Interface mutations in a minibinder against an archaeal exosome protein

Target, an exosome protein from Archaea (possibly a single domain): MRLANNIKINVFVKPEDDEAAVKKHLLALFPFDLEQERLVLQRSKAKGFNQREIVILEVDLVKERHTNAFLEFFKEKLNEQQKSVLLGQENRLDDECNFFIRLDKQKLLLGEYWITDSGECYHIKISIAAFPKKKERAREVVEQIFS

Starting minibinder, 94 residues: MKIKSAEIENNYGDLIVTFTFEGGPKAILQRDDGEKYIKGEDSEKQLKPIKEFAESPEKEELIQEALKEGKINEENAKQLRELFEAFIKFAESQ

Computed backbone of the complex, before any changes:
């Protein structure tokens, strides 16, 4: 059963970060090898306004087997308190049926999954497969994902 | 290079303005906690048209439409105005 239309996962590599470590922990979010699945780790550069070069690492999942595998793997890494946080915060789901999760960057670099609201994080954007495309239906799917 | 359209996204407080140029190239002006930045396929040539957009009434019209549509709140609108003002200074320094 399709739970998501696509999932976008990205993270900033700031000048003070160790890019290899940030990349390693991005890849560790997936229960499959990206190259074996013919998925692309996208790397791009952005110009920060304070003379900082920012690298953005991004993976886009669009196939059902990839989105389902990611969601099952990710959910198993969370404890019940973290699942409760995600389900209890109404504003994580927008009117276009996108569900947003932020994982604290520094904690993930230490191997800990920590749900945060701040910007020092890995971003996960889930386009929820809701039919009809309504927020109430999408919320039911989110509850199914994290049950 | 000429801007064809501009769009605001609010990804859980990550505020994104995507500019689409005639011919298809895109540039992204964005703020997330602690960073304001621009990225695009040819960002140097894109700086001037975006600066002109930011200095024009079209910038505020874009923000007001996003407010009306419920995509952003008043605090987000303030943050977007700050982002455009910071971009103007950045573009002038290039």
């Amino acid at each position: 059963m399709r739970l998501a239309n696509n999932i976008k996962i990205n993270v900033f590599v700031k000048p003070e970060d160790d890019e290899a470590a940030v990349k390693k922990h991005l890849l560790a979010l997936f229960p499959f090898d990206l190259e074996q699945e013919r998925l692309v780790l996208q790397r791009s550069k952005a110009k920060g306004f304070n003379q900082r070069e920012i690298v953005i690492l991004e993976v886009d999942l669009v196939k059902e087997r990839h989105t389902n595998a990611f969601l099952e793997f990710f959910k198993e890494k969370l404890n019940e308190q973290q699942k409760s946080v995600l389900l209890g915060q109404e504003n994580r789901l927008d009117d276009e049926c996108n569900f947003f999760i932020r994982l604290d960057k520094q904690k993930l670099l230490l191997g800990e999954y920590w749900i945060t609201d701040s910007g020092e994080c890995y971003h996960i954007k889930i386009s929820i497969a809701a039919f009809p495309k309504k927020k109430e239906r999408a919320r039911e799917v989110v509850e199914q994902i994290f049950s | 290079m000429k801007i064809k359209s501009a769009e605001i996204e609010n990804n859980y407080g990550d505020l994104i303005v995507t500019f689409t140029f005639e011919g298809g190239p895109k540039a992204i002006l964005q703020r997330d906690d602690g960073e304001k930045y621009i990225k695009g396929e040819d960002s140097e040539k894109q700086l001037k048209p975006i600066k002109e957009f930011a200095e024009s009434p079209e910038k505020e019209e874009l923000i007001q439409e996003a407010l009306k549509e419920g995509k952003i709140n008043e605090e987000n609108a303030k943050q977007l105005r700050e982002l455009f003002e910071a971009f103007i200074k950045f573009a002038e320094s290039q």

In the starting model, the binder's fourth strand paired with the target backbone at K47 and F49. The ring of target F49 lay among binder L29, K36, I38 and residues of the third helix. The rest of the site comprised a nonpolar patch formed by target F12, A46, I54 and I56, and a more polar region where target R92, R102, D117, H123 and K125 accompanied F100. All structures and binding changes below came from a structure prediction model's assessment of each variant, not from measurement.

1. Y12R replaced a binder loop tyrosine that rested against target N91, R92, F100 and D117, hydrogen-bonded to D117 and made a backbone hydrogen bond to R102. The mutant was predicted to bind much more weakly, and the starting design remained the current lead. The arginine kept the backbone bond, hydrogen-bonded to target Q89 and N91 and formed a salt bridge with D117. However, it lost target F100 and brought a positive charge close to R92, which probably outweighed the new polar contacts.

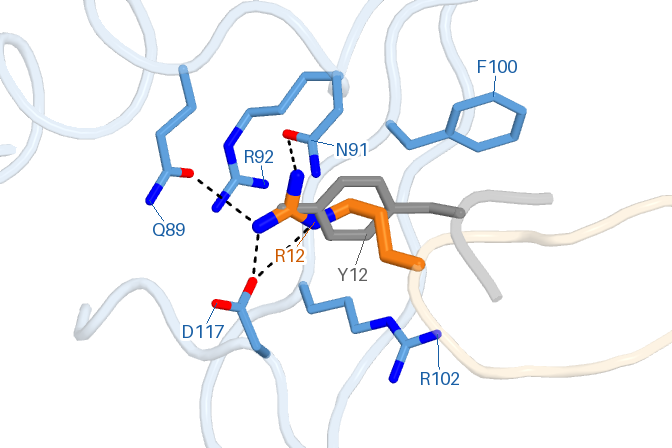
Y12R near target N91, R92, F100 and D117, with the old side chain in gray, the new one in orange and target residues in blue. Each close-up shows one of several predicted models, with close polar atoms joined by dashes; only those that persist from model to model count as bonds in the text.

2. Y37L, in the fourth strand, exchanged a tyrosine that touched target F12, A46 and I54 for a smaller aliphatic residue. The change was computed to be favorable, and the mutant became the current lead. The leucine retained target F12 and A46 but not I54. Binder D32 and D33 settled against target F12, D33 left target G119, and binder D14 took over from D32 in the salt bridge to target R102. The benefit may have come from this adjustment of neighbors, since the leucine itself added no contact.

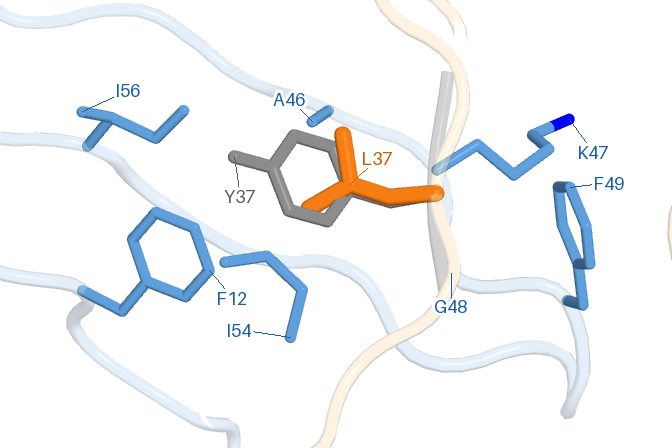
Y37L with target F12, A46, I54 and nearby residues.

3. L83G removed a side chain in the third helix that leaned on target F49. By the model, this mutant was far less likely to bind, and it was set aside. The glycine hardly reached the target ring, and contacts around binder D33 also shifted. Glycine would both open the nonpolar pocket around target F49 and make the helix more flexible, and either effect could account for the result.

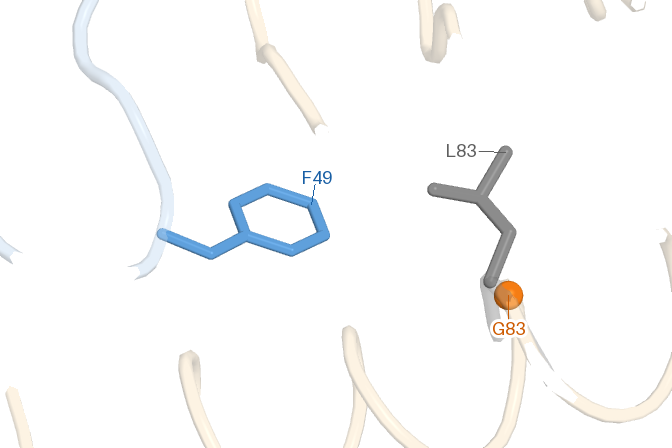
L83G beside target F49.

4. K36I altered a fourth-strand lysine that lay against target F49 and shared a backbone hydrogen bond with it. The mutation was expected to hurt substantially and was not kept. The isoleucine preserved both interactions, so the local contacts did not explain the outcome. Elsewhere, binder D33 and E35 lost contact with target F12, and D33 lost a hydrogen bond to the backbone of target C121, leaving open an indirect effect on the adjoining loop.

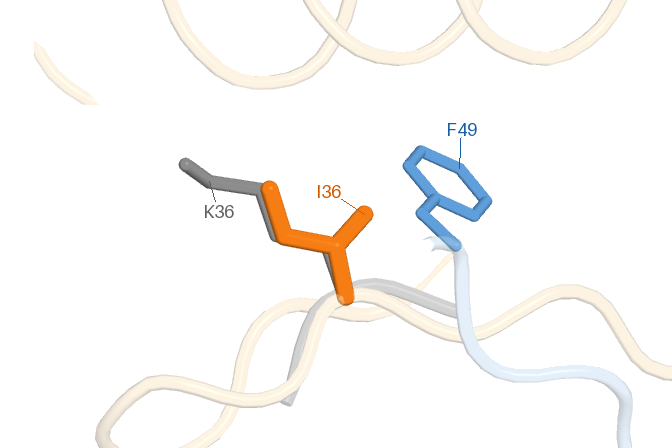
K36I next to target F49.

5. Y12G deleted the loop side chain that, in the current lead, contacted target N91, R92, F100 and R102 and hydrogen-bonded to D117. Predicted binding fell sharply, and the tyrosine was retained. The glycine made only the backbone hydrogen bond to target R102. That bond was apparently not enough without the broad ring surface and hydroxyl group of tyrosine.

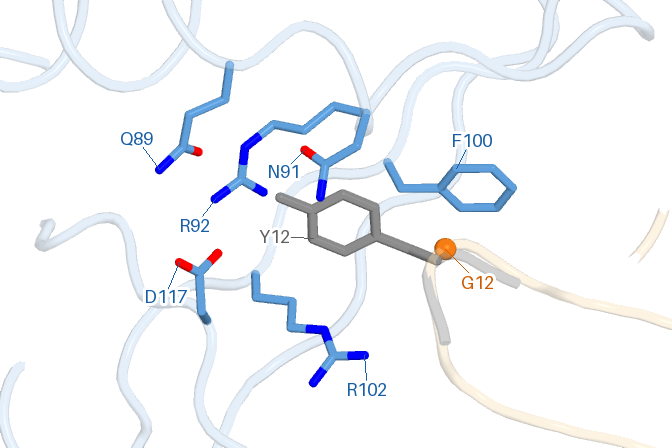
Y12G among target N91, R92, F100, R102 and D117.

6. N11R and F90L were introduced together. Binder N11, in the first strand, touched target F100 and hydrogen-bonded to K125, while binder F90, in the third helix, lay against target K47 and F49. The pair was computed to be strongly unfavorable, and neither was carried forward. The arginine stayed on target F100 but lost the bond to K125, and the leucine reached target F49 but not K47. Arginine is a poor partner for a lysine, and leucine covers less surface than phenylalanine, but their contributions could not be separated.

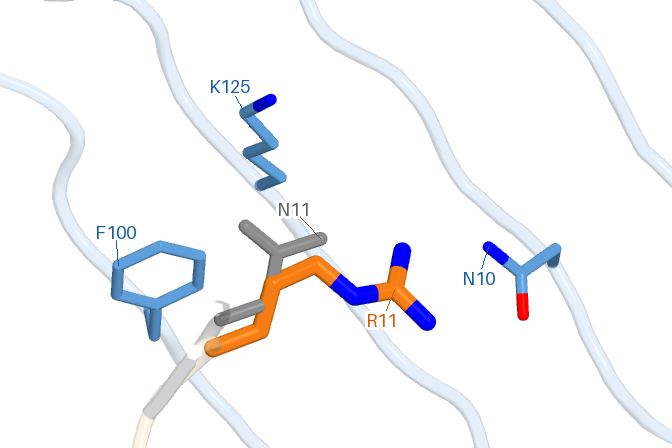
N11R with target N10, F100 and K125.

7. Y12E put an acid in place of the loop tyrosine that spanned target N91, R92, F100 and R102 and bonded to D117. The model rated this mutant much less likely to bind, leaving the current lead unchanged. The glutamate formed salt bridges with target R92 and R102 but gave up N91, F100 and D117. Arginine, glycine and glutamate had all lost target F100, suggesting that aromatic packing mattered more here than charge pairing.

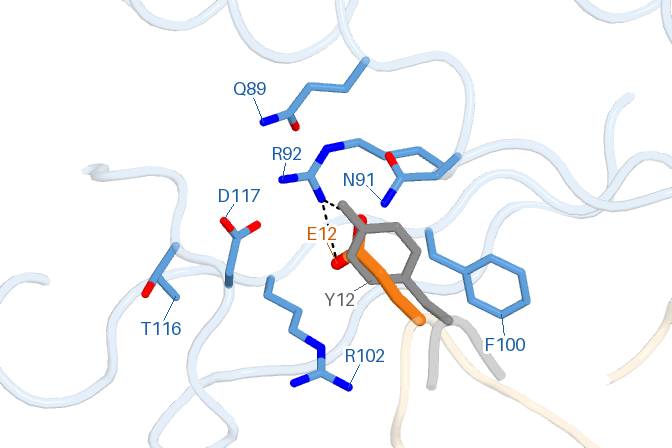
Y12E near target R92, F100, R102 and D117.

8. E9D shortened a first-strand acid that formed a salt bridge with target K125. Predicted binding was about the same, and the mutation was not adopted. The aspartate made no persistent target contact, and the bridge between binder D14 and target R102 also disappeared. Neither ion pair seemed to contribute much, as is common for salt bridges that compete with water.

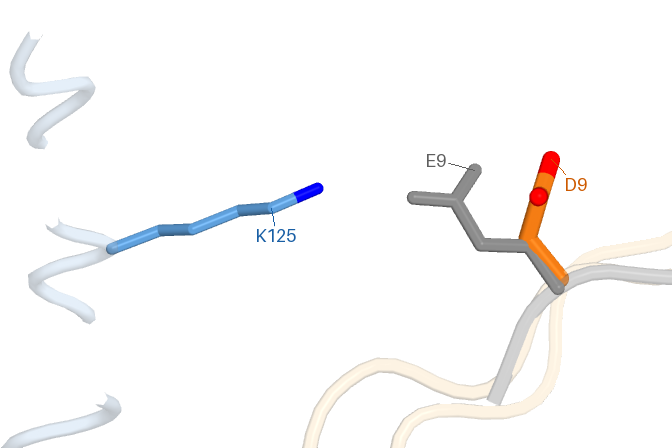
E9D beside target K125.

9. Q30Y placed an aromatic ring on the third strand, where glutamine had only grazed target F12. This mutant was predicted to bind more tightly and became the current lead, carrying Y37L with it. The tyrosine lay against target F12 and I56, and binder L37 gained contact with target K47 and I54, although binder D33 lost hydrogen bonds to target K14 and C121. Fuller coverage of the nonpolar patch was the likely source of the gain.

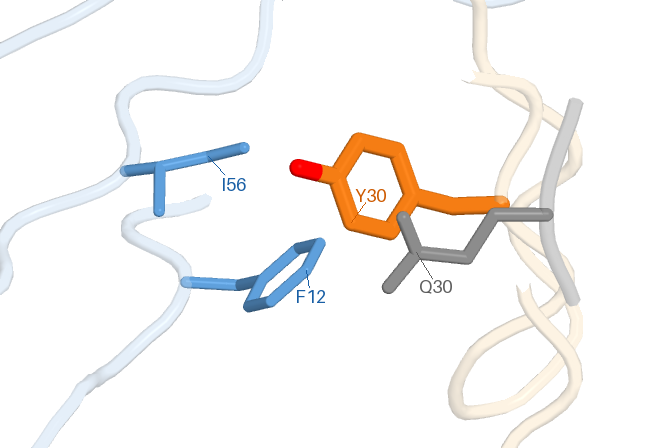
Q30Y with target F12 and I56.

10. K36V and F87Y changed a fourth-strand residue and a third-helix residue that both touched target F49, the former also through a backbone hydrogen bond. Together they were expected to hurt, and both were dropped. The same interactions persisted in the mutant, so the contacts offered no explanation. Valine, like the isoleucine in K36I, is β-branched and uncharged, which might suit this position poorly, but the added hydroxyl at binder position 87 could also have been responsible.

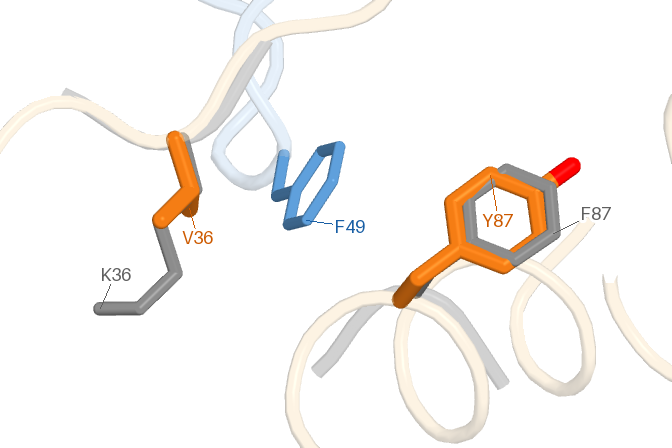
K36V and F87Y around target F49.

11. E35D and I38A shortened two fourth-strand side chains. Binder E35 touched target K14 and formed a salt bridge with R52, while binder I38 paired with the backbone of target K47 and rested on F49. Much weaker binding was predicted, and the current lead stood. The aspartate bridged to target K14 instead and sat near the like charge of E120. The alanine kept the backbone bond but no longer reached target F49. Charge repulsion, reduced nonpolar bulk or both may have been to blame.

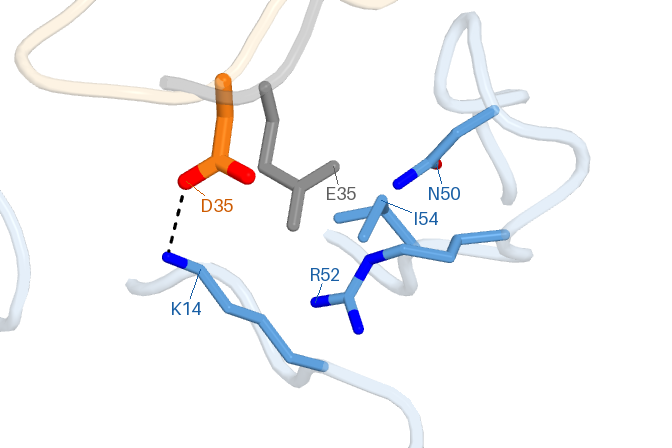
E35D near target K14, N50, R52 and I54.

12. I38D introduced a charge at the strand position that bonded to the backbone of target K47 and contacted F49. It was computed to be highly unfavorable and was discarded. The model could not place this mutant reliably, so no new contacts could be assigned. Aspartate is a poor strand former and is costly to bury, and it may have disrupted the pairing with the target.

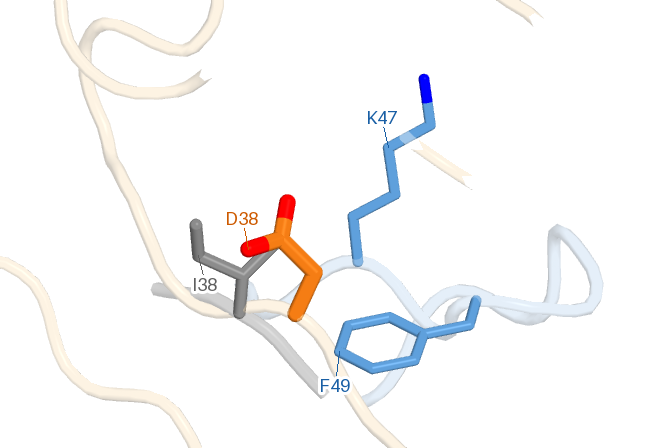
I38D, laid onto the earlier design's pose, with target K47 and F49.

13. L37Y and I38F made adjacent fourth-strand positions aromatic. Binder L37 had touched target F12, A46, K47 and I54, and binder I38 had contacted target F49 and the K47 backbone. The double mutant was more likely to bind, by the model, and became the current lead. The restored tyrosine met target F12, K47, G48 and I54, while the phenylalanine kept the backbone bond without resting on F49. Binder K39 gained a hydrogen bond to target S44 and contact with K45, and binder E35 lost its bridge to target R52. The two rings may have seated the strand better. Leucine had earlier been preferred at position 37, but in a different background, so neither mutation could be credited alone.

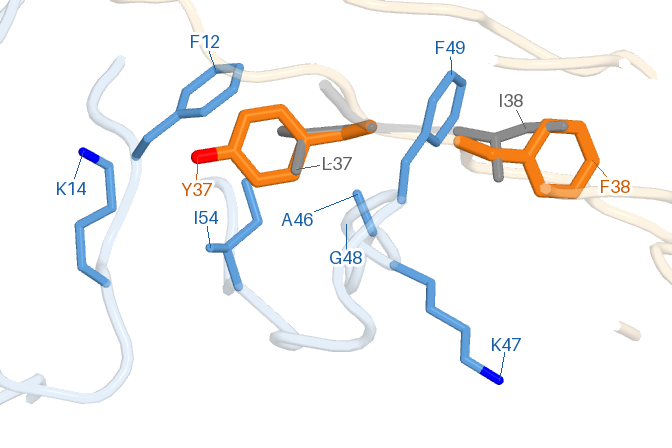
L37Y and I38F with target F12, K47, G48, F49 and I54.

14. D14Q neutralized a second-strand residue that formed a salt bridge with target R102 and a hydrogen bond with H123. The computed effect was negligible, and the aspartate stayed. The glutamine lost the bridge but hydrogen-bonded to target H123 and lay against it. As with E9D, the ion pair to target R102 appeared dispensable.

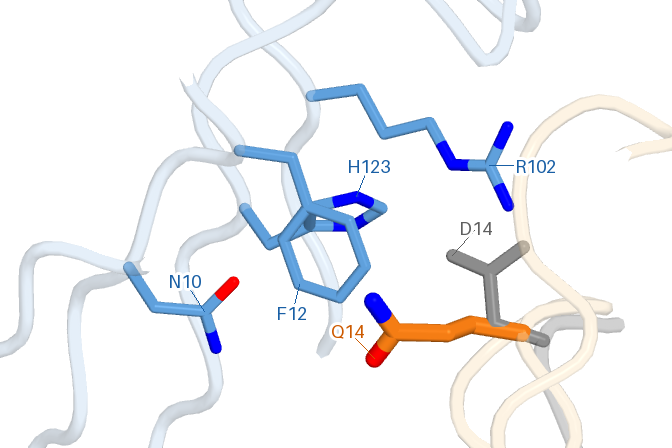
D14Q near target R102 and H123.

15. N11D added a negative charge where the first-strand asparagine touched target F100 and K125 and hydrogen-bonded to the latter. It was expected neither to help nor to hurt, and was not carried forward. The aspartate kept both contacts and turned the hydrogen bond into a salt bridge. The cost of removing water from the new charge may have offset the added attraction.

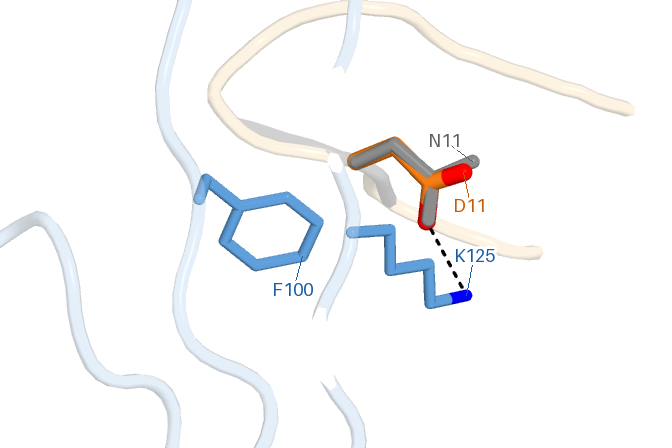
N11D beside target F100 and K125.

16. F38W enlarged the fourth-strand aromatic residue whose only target interaction was the backbone bond to K47. Predicted binding was essentially unchanged, and the current lead kept its phenylalanine. The tryptophan maintained that bond, and binder L29 came into contact with target F49. The position seemed to have room for a larger ring without benefiting from it.

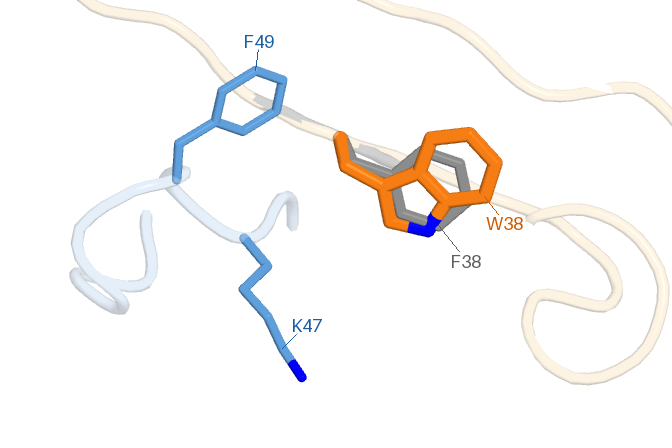
F38W with target K47 and F49.

The best design overall was mutant 13, which differed from the start by Q30Y and I38F, position 37 having returned to tyrosine. It was predicted to bind much more tightly than the starting design, and its interface was modelled with confidence.

Final sequence: MKIKSAEIENNYGDLIVTFTFEGGPKAILYRDDGEKYFKGEDSEKQLKPIKEFAESPEKEELIQEALKEGKINEENAKQLRELFEAFIKFAESQ

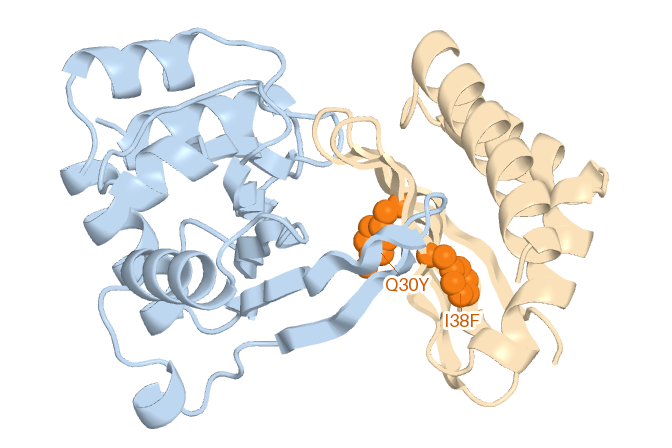
The final complex, with the target in pale blue, the binder in pale orange and the side chains that differ from the start as orange spheres.

Taken together, the predictions favored a binder that paired its fourth strand with the backbone of target K47 and F49 and enclosed the F49 ring with nonpolar helix residues, here L83, A86, F87 and F90. Along that binder strand, they favored lysine over isoleucine at position 36, leucine or tyrosine at 37 depending on its neighbors, and a bulky nonpolar residue at 38, where phenylalanine and tryptophan served about equally. They also favored tyrosine at binder position 30, covering target F12 and I56, and at position 12, lying against target F100 and bonding to D117.

Salt bridges from binder positions 9, 11 and 14 made little computed difference. The predictions argued against trading the ring of binder Y12 for a charge, placing glycine at position 12 or 83, and putting aspartate at 38. The pairs N11R with F90L, K36V with F87Y, and E35D with I38A were also disfavored. Overall, modelled binding to this target depended more on strand pairing and nonpolar coverage than on added ion pairs.